Biochemist: The target is a group-specific protein from Bacillaceae: MIPQANVNIELDADSIKKYVQQKIDEQVSENLFLVDVDTLSKKCSMSRRFLEEEFLKDPRFKLIEKSKVRKRFYYWEEAKKVIEEIIEGW

The starting binder is a 92-residue minibinder: SEQQVKEIKKTLMKIARLEGRLRKKVRARGEAKLARLSKELYQLIVQAVDIVMEIENDDDLTEAEIQAKISTINALIVIQRKLVAIIKKLLN

Predicted structure:
């Protein structure tokens, strides 16, 4: 018994526009989220040790760090920019 | 005092970014005396930033203790600015 009523999606222009805008808004919100060190390691494909030694000790990275309850957080867009700046000086 | 720390962080970020750009030029010159000055500048920036983090992360500091730390940071910034000027002059 398979209910197929309402599986026929009404694909009018307004519904598609709202869906696309929702996906865009989700992408923008994701780019503003805080990331911890483990998430930063995953997003950059870098070991935690490499991040600690080459990036997190840099005063530019320390200045964008948000600390709460022994945990370190960074706004992703700020962290990405500082990573690029540090690599530029290699 | 929170406004003071906010302005200090903006200043230290500008100096740290400038030091990062100068470091690349200093390495390209390969001169030992210039490299030592660049390392001293880096270390002074790290010291100042570490004090900022002490202020931000220690809820038990008195206002007098905070102002003493701010005074120390400002003295370090004066030295940082002098080192930047010297390094820039030597790079020209």
């Amino acid at each position: 018994m398979i209910p197929q009523a309402n599986v026929n999606i009404e694909l009018d222009a307004d519904s598609i526009k709202k869906y696309v805008q929702q996906k865009i808004d989700e992408q923008v919100s994701e780019n503003l989220f805080l990331v911890d060190v483990d998430t930063l390691s995953k997003k950059c494909s870098m070991s935690r040790r490499f991040l600690e030694e080459e990036f997190l000790k840099d005063p530019r990275f320390k200045l964008i760090e948000k600390s709460k309850v022994r945990k370190r957080f960074y706004y992703w867009e700020e962290a990405k920019k500082v990573i690029e700046e540090i690599i530029e000086g290699w | 005092s929170e406004q003071q720390v906010k302005e200090i962080k903006k200043t230290l970020m500008k100096i740290a970014r400038l030091e990062g750009r100068l470091r690349k030029k200093v390495r390209a010159r390969g001169e030992a005396k210039l490299a030592r000055l660049s390392k001293e500048l880096y270390q002074l920036i790290v010291q100042a930033v570490d004090i900022v983090m002490e202020i931000e992360n220690d809820d038990d500091l008195t206002e007098a203790e905070i102002q003493a730390k701010i005074s120390t940071i400002n003295a370090l910034i004066v030295i940082q600015r002098k080192l930047v000027a010297i390094i820039k002059k030597l790079l020209n």

Where do they meet?

Structural biologist: The binder's first two helices lie against a mostly helical site, spanning target Pro59 to Lys66 and Val82 to Trp90. Nothing here is measured in a lab; structures and outcomes alike are computed predictions.

Biochemist: Binder Arg23 sits near target Arg60, and Val49, in the second helix, touches target Pro59, Lys62 and Leu63. Is the Arg23Tyr/Val49Ser variant worth pursuing?

Structural biologist: No, it is predicted to bind far worse. Tyr23 only grazes target Gly89, and Ser49 loses target Lys62. A polar serine may suit this greasy patch poorly, though either change could be responsible.

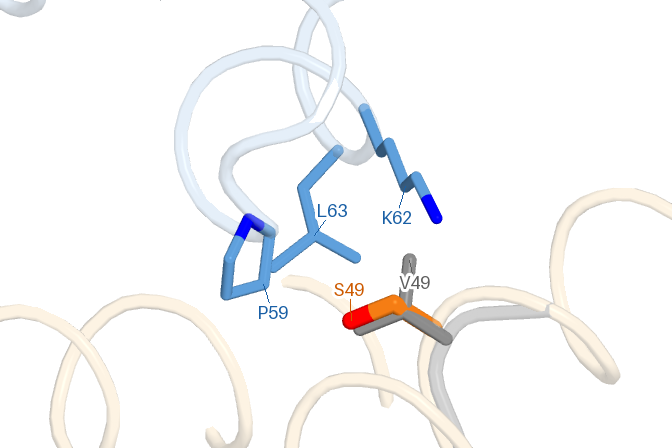
Val49Ser beside target Pro59, Lys62 and Leu63, with the old side chain gray, the new orange and target residues blue. In every panel, a dashed line is a polar contact in that particular model; some don't hold up in repeat predictions, and the text doesn't count them.

Biochemist: Next to Val49, binder Asp50 forms a salt bridge with target Lys62. Does binding drop with Val49Tyr/Asp50Val?

Structural biologist: Yes, predicted binding drops steeply, and the binder can't be placed reliably. The ring may crowd the interface, while valine cannot make that bridge.

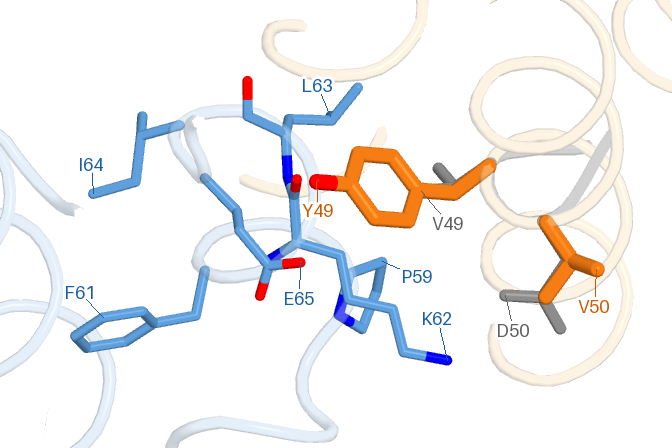
Val49Tyr/Asp50Val laid onto the earlier pose, near target Pro59, Lys62 and Leu63.

Biochemist: In the first helix, Lys9 touches target Leu63, while Arg17 touches target Arg60 and pairs with target Glu85. How well does Lys9Ser/Arg17Asn bind?

Structural biologist: About as well as the start, by prediction. Ser9 hardly reaches target Leu63, but Asn17 hydrogen-bonds to target Arg60, and binder Arg21 takes over the salt bridge. Gains and losses may cancel.

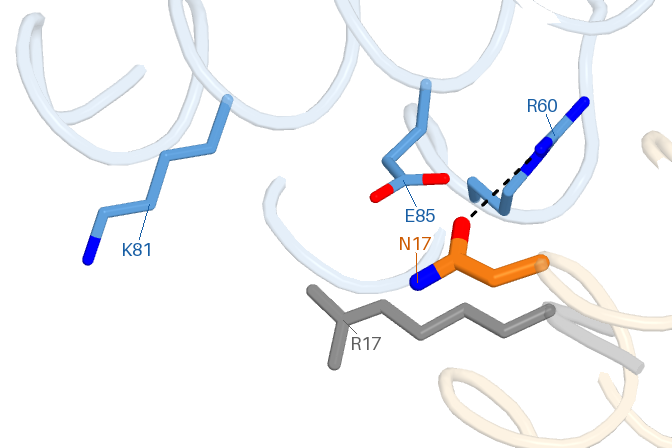
Arg17Asn beside target Arg60, Lys81 and Glu85.

Biochemist: Binder Leu12 rests against target Leu63, and Ile45 against target Pro59. Will Leu12Thr/Ile45Leu engage the target more strongly?

Structural biologist: No, it is expected to engage about as strongly. Both replacements keep their partners, suggesting some latitude in shape here.

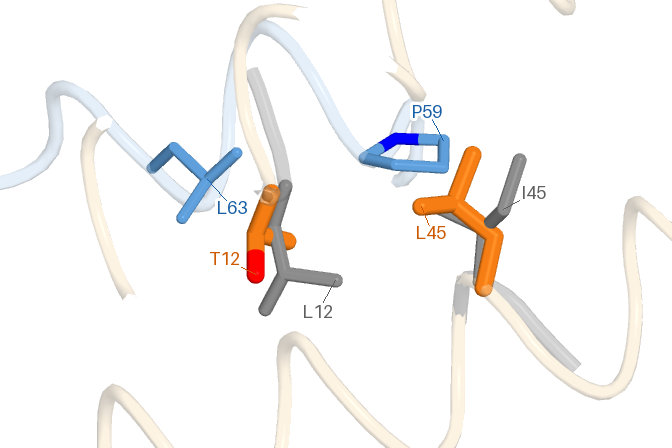
Leu12Thr/Ile45Leu beside target Pro59 and Leu63.

Biochemist: Binder Gln43 and Gln67 make no lasting target contact. Does Gln43Lys/Gln67Glu weaken or strengthen the grip?

Structural biologist: Neither, the predicted grip is essentially unchanged. The new charges find no steady partners, which probably explains it.

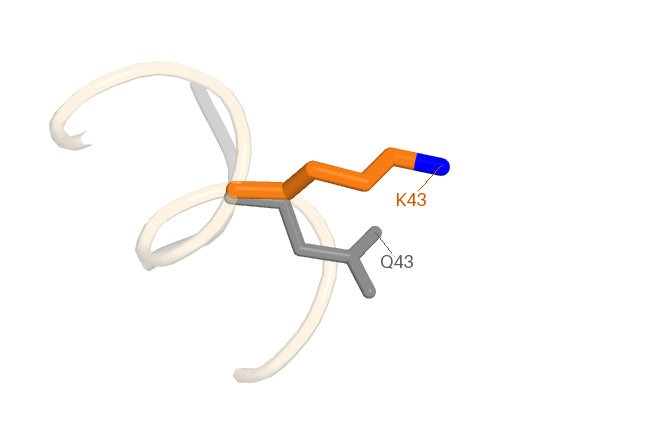
Gln43Lys, with no target residue close enough to draw.

Biochemist: Ala16, in the first helix, sits against target Arg60. Is Ala16Lys worth pursuing?

Structural biologist: No, predicted binding is far worse, with no dependable docking arrangement. A long side chain probably doesn't fit where the methyl group sat, and charge repulsion could add to that.

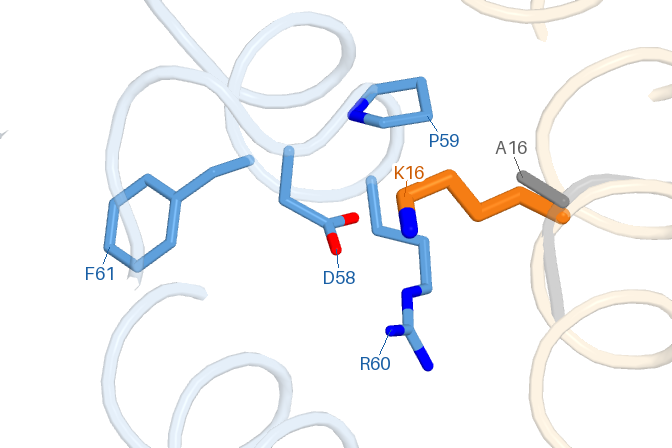
Ala16Lys laid onto the earlier pose, near target Asp58, Pro59 and Arg60.

Biochemist: Binder Tyr42 and Val49 both touch target Pro59. Does binding drop with Tyr42Leu/Val49Arg?

Structural biologist: Yes, it falls sharply in the prediction, and the binder's position becomes uncertain. Arginine may bring unwelcome bulk and charge beside target Lys62, though losing the tyrosine ring could also matter.

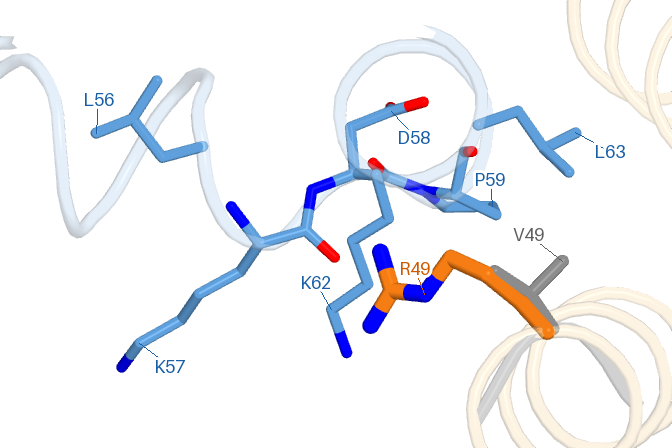
Val49Arg laid onto the earlier pose, near target Pro59, Lys62 and Leu63.

Biochemist: The binder's Ile86, in its third helix, has no steady target contact. After Ile86Glu, how well does it bind?

Structural biologist: Better than the start, by prediction, so this becomes the running best. The glutamate makes no steady contact either, leaving the gain unexplained.

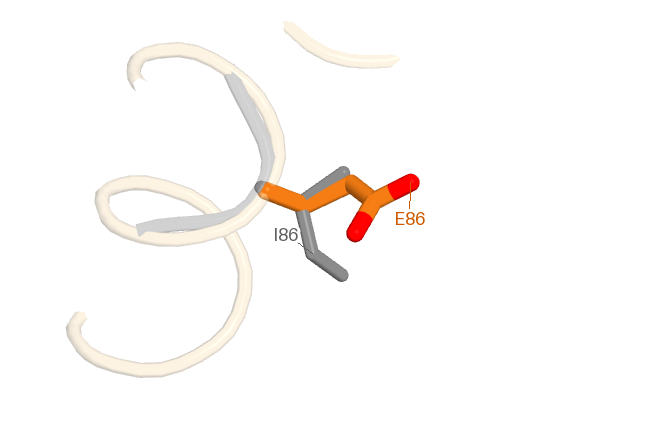
Ile86Glu, with no target residue close enough to draw.

Biochemist: On that background, Arg17 still pairs with target Glu85, and Met53 touches target Lys62 and Glu65. Will Arg17Asn/Met53Arg engage more strongly?

Structural biologist: Yes, more strongly in the prediction, and both changes join the running best. Asn17 hydrogen-bonds to target Arg60, and binder Arg21 bridges to target Glu85. Arg53 bonds to the backbone of target Lys62 and pairs with target Glu65, while binder Asp50 loses its bridge. Better-matched polar contacts may account for the gain, but I can't credit either change alone.

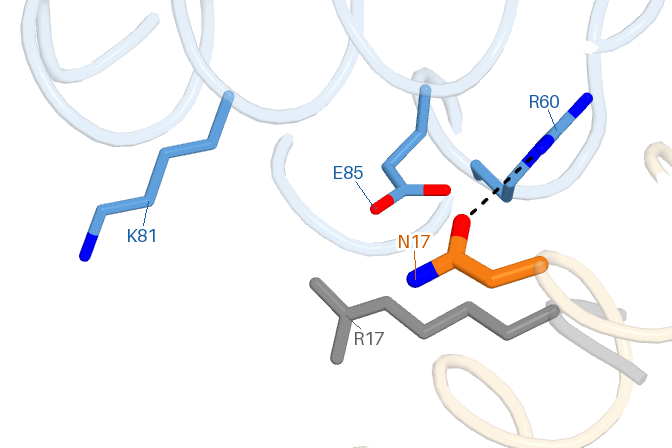
Arg17Asn beside target Arg60, Lys81 and Glu85.

Biochemist: Binder Leu12 touches target Leu63, and Gly20 just brushes target Arg60 and Gly89. Does Leu12Ile/Gly20Glu weaken or strengthen the grip?

Structural biologist: It greatly weakens the predicted grip relative to the running best. Ile12 keeps its contact, and Glu20 forms a salt bridge with target Arg60 but also nears target Asp58. Crowding or repulsion may outweigh the bridge, though the two changes aren't separated.

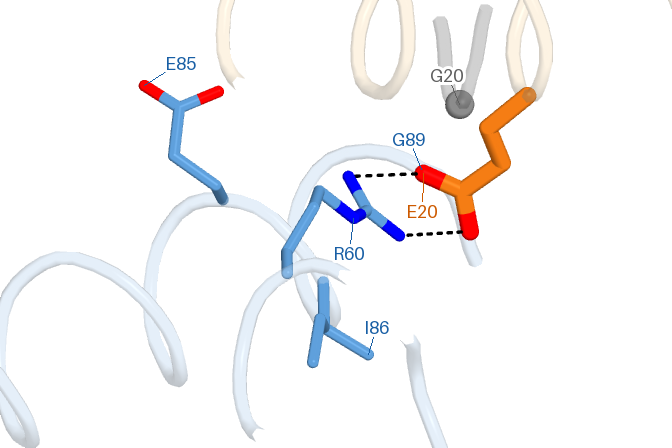
Gly20Glu beside target Arg60, Glu85, Ile86 and Gly89.

Biochemist: Further along, binder Lys24 lies against target Gly89 and Trp90. Is Gly20Tyr/Lys24Arg worth pursuing?

Structural biologist: No, it is predicted to bind worse. Tyr20 reaches target Arg60, Ile86 and Gly89, but Arg24 loses target Trp90 and only skims the surface. Perhaps a side chain at position 20 hinders close approach, or the lysine's packing is missed.

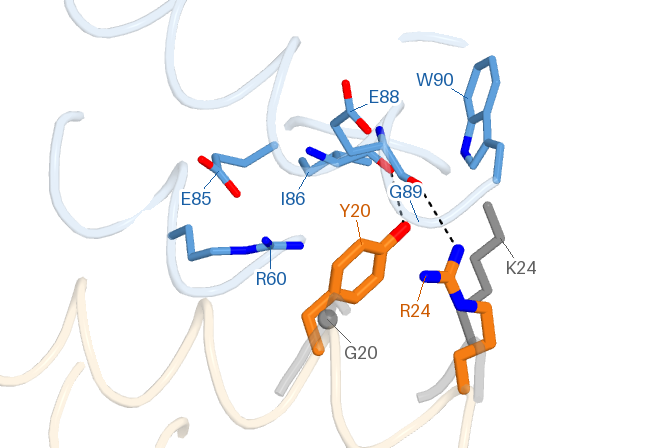
Gly20Tyr/Lys24Arg beside target Arg60, Ile86, Gly89 and Trp90.

Biochemist: Back to binder Ala16, against target Arg60. Does binding drop with Ala16Glu?

Structural biologist: Yes, predicted binding drops a long way. Glu16 gains a salt bridge with target Arg60 but sits near target Asp58. Since both charges fare badly here, size looks like the shared problem.

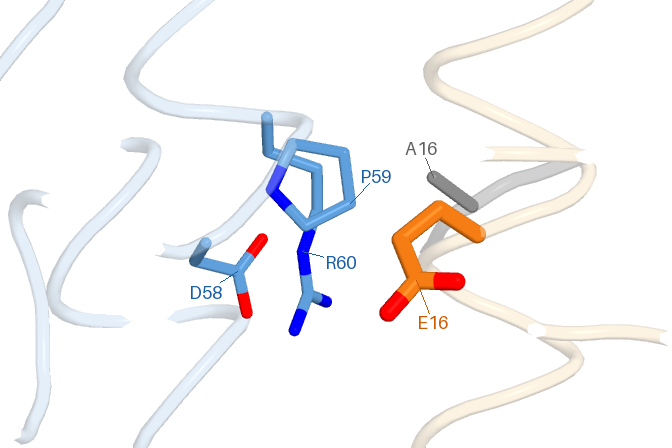
Ala16Glu beside target Asp58, Pro59 and Arg60.

Biochemist: In the running best, Val49 touches target Pro59 and Leu63. After Val49Pro, how well does it bind?

Structural biologist: Less well, the prediction says. Pro49 keeps both contacts and adds target Lys62, but binder Arg53 loses its bond to the target backbone. Proline may distort the helix that presents it.

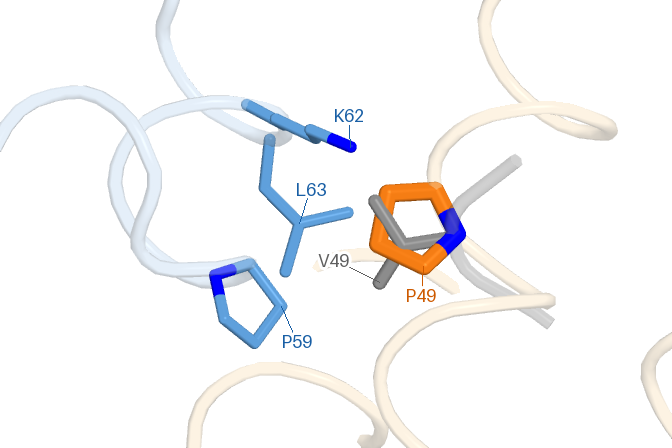
Val49Pro beside target Pro59, Lys62 and Leu63.

Biochemist: Binder Met13 nestles among target Arg60, Leu63 and Val82, a turn from Ala16. Will Met13Trp/Ala16Asp engage more strongly?

Structural biologist: No, far less strongly by prediction, and no trustworthy complex emerges. Both changes add bulk to closely packed spots. Given the other results at position 16, aspartate alone might explain it.

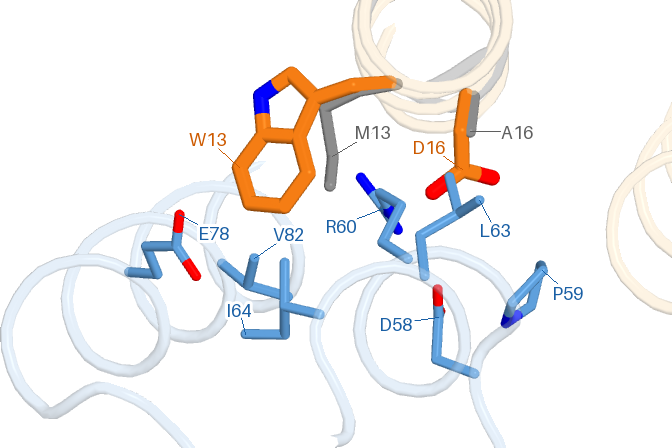
Met13Trp/Ala16Asp laid onto the earlier pose, near target Asp58, Arg60, Leu63 and Val82.

Biochemist: Binder Arg21 holds the salt bridge to target Glu85. Does Arg21Lys weaken or strengthen the grip?

Structural biologist: Neither, the modelled grip is essentially unchanged. Lys21 only brushes target Glu85 and Glu88, so that bridge seems dispensable, at least while the positive charge remains.

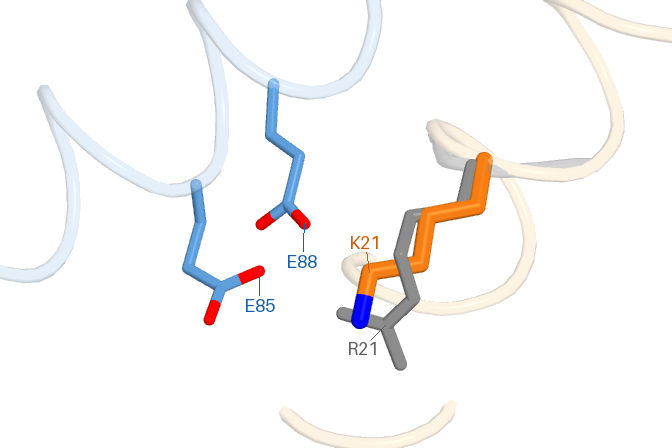
Arg21Lys beside target Glu85 and Glu88.

Biochemist: Binder Tyr42 leans against target Pro59, and Val52 grazes target Leu63. Is Tyr42Ser/Val52Pro worth pursuing?

Structural biologist: No, it is expected to bind worse. Ser42 loses the target, Pro52 still only grazes it, and binder Arg53 gives up its backbone bond. Lost ring packing and a disturbed helix are both plausible causes.

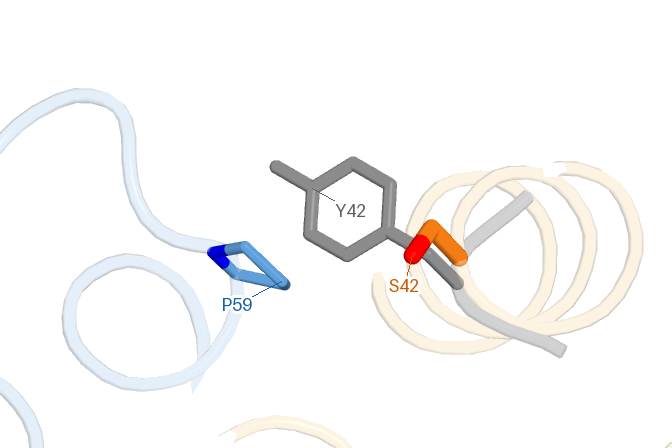
Tyr42Ser beside target Pro59.

Biochemist: Binder Asn17 bonds to target Arg60, and Val49 covers target Pro59 and Leu63. Does binding drop with Asn17Gly/Val49Tyr?

Structural biologist: Yes, the predicted drop is large, and the placement is unreliable. Glycine cannot make that side-chain bond and may loosen the helix. This outcome also echoes the earlier tyrosine at 49, again suggesting crowding, though neither variant isolates it.

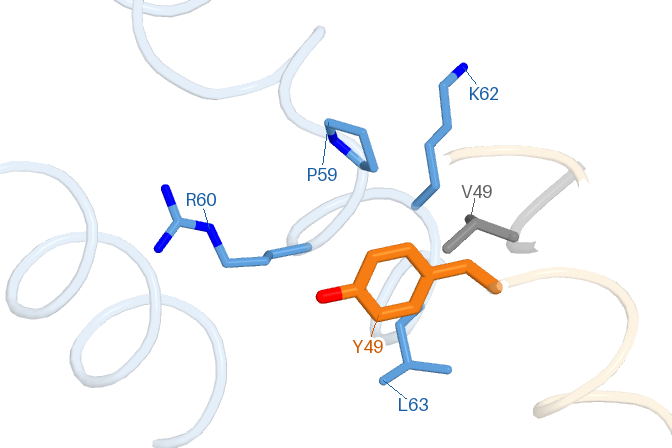
Val49Tyr laid onto the earlier pose, near target Pro59, Lys62 and Leu63.

Biochemist: Take binder Ala16 again, beside target Arg60. After Ala16Asn, how well does it bind?

Structural biologist: Less well in the prediction, though the loss is milder than with charged replacements. Asn16 still touches target Arg60, but binder Val46 loses target Pro59. Even modest neutral bulk appears to disturb the fit.

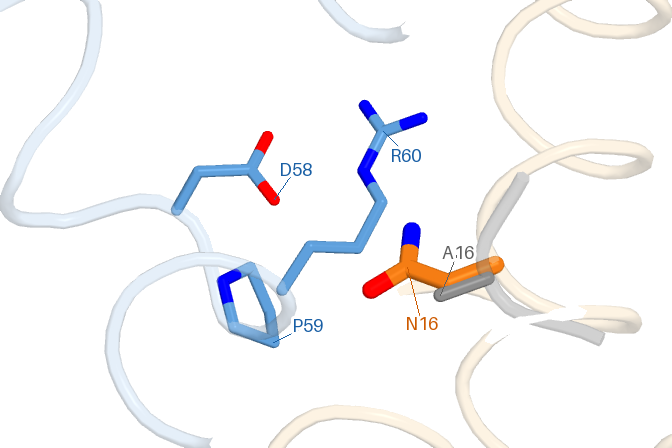
Ala16Asn beside target Asp58, Pro59 and Arg60.

Biochemist: Binder Arg53 bonds to the backbone of target Lys62 and pairs with target Glu65. Will Arg53Gln engage more strongly?

Structural biologist: No, it is predicted to engage about as strongly, so Arg53 stays. Gln53 keeps the backbone bond and hydrogen-bonds to target Glu65, while binder Asp50 regains its bridge to target Lys62. Hydrogen bonding may matter more here than charge.

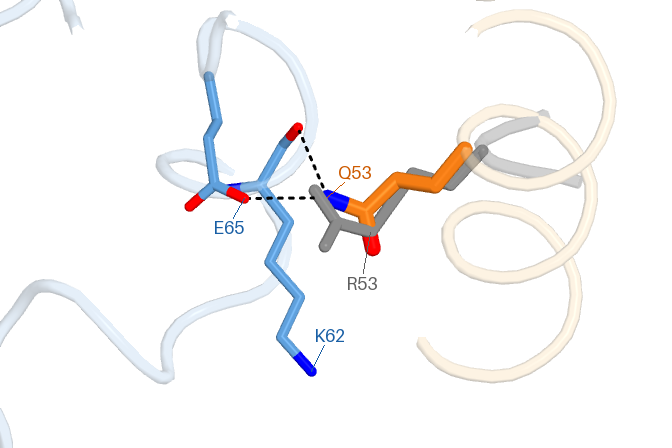
Arg53Gln beside target Lys62 and Glu65.

Biochemist: Which design is best overall?

Structural biologist: Arg17Asn/Met53Arg/Ile86Glu, which has a confidently modelled interface and is predicted to bind far better than the start: SEQQVKEIKKTLMKIANLEGRLRKKVRARGEAKLARLSKELYQLIVQAVDIVREIENDDDLTEAEIQAKISTINALIVIQRKLVAEIKKLLN

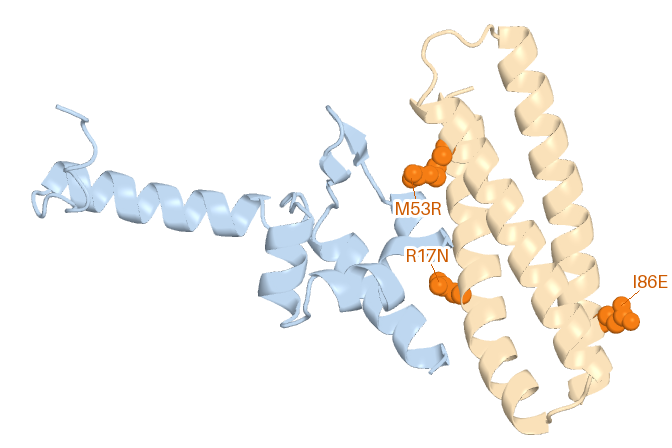
The final complex, with the target pale blue, the binder pale orange and the side chains that differ from the start as orange spheres.

Biochemist: So what does this target want from a binder?

Structural biologist: The predictions favor a close-fitting, largely nonpolar face over target Pro59, Arg60 and Leu63, supplied by binder Leu12, Met13, Ala16, Tyr42, Ile45, Val46 and Val49. Alanine at 16 has the clearest support. Compact, hydrophobic valine suits 49, and glycine seems safest at 20, although much of that evidence comes from paired changes. Positions 12 and 45 allow some variation.

Around that face, they favor polar partners: Asn17 for target Arg60, arginine or glutamine at 53 for target Glu65 and the Lys62 backbone, and arginine or lysine at 21 near target Glu85. The binder's Glu86 also helps, for reasons the contacts don't reveal. They disfavor proline in the second helix's binding face and added bulk at 16, and probably at 20 and 49, even where a larger side chain offers a new salt bridge.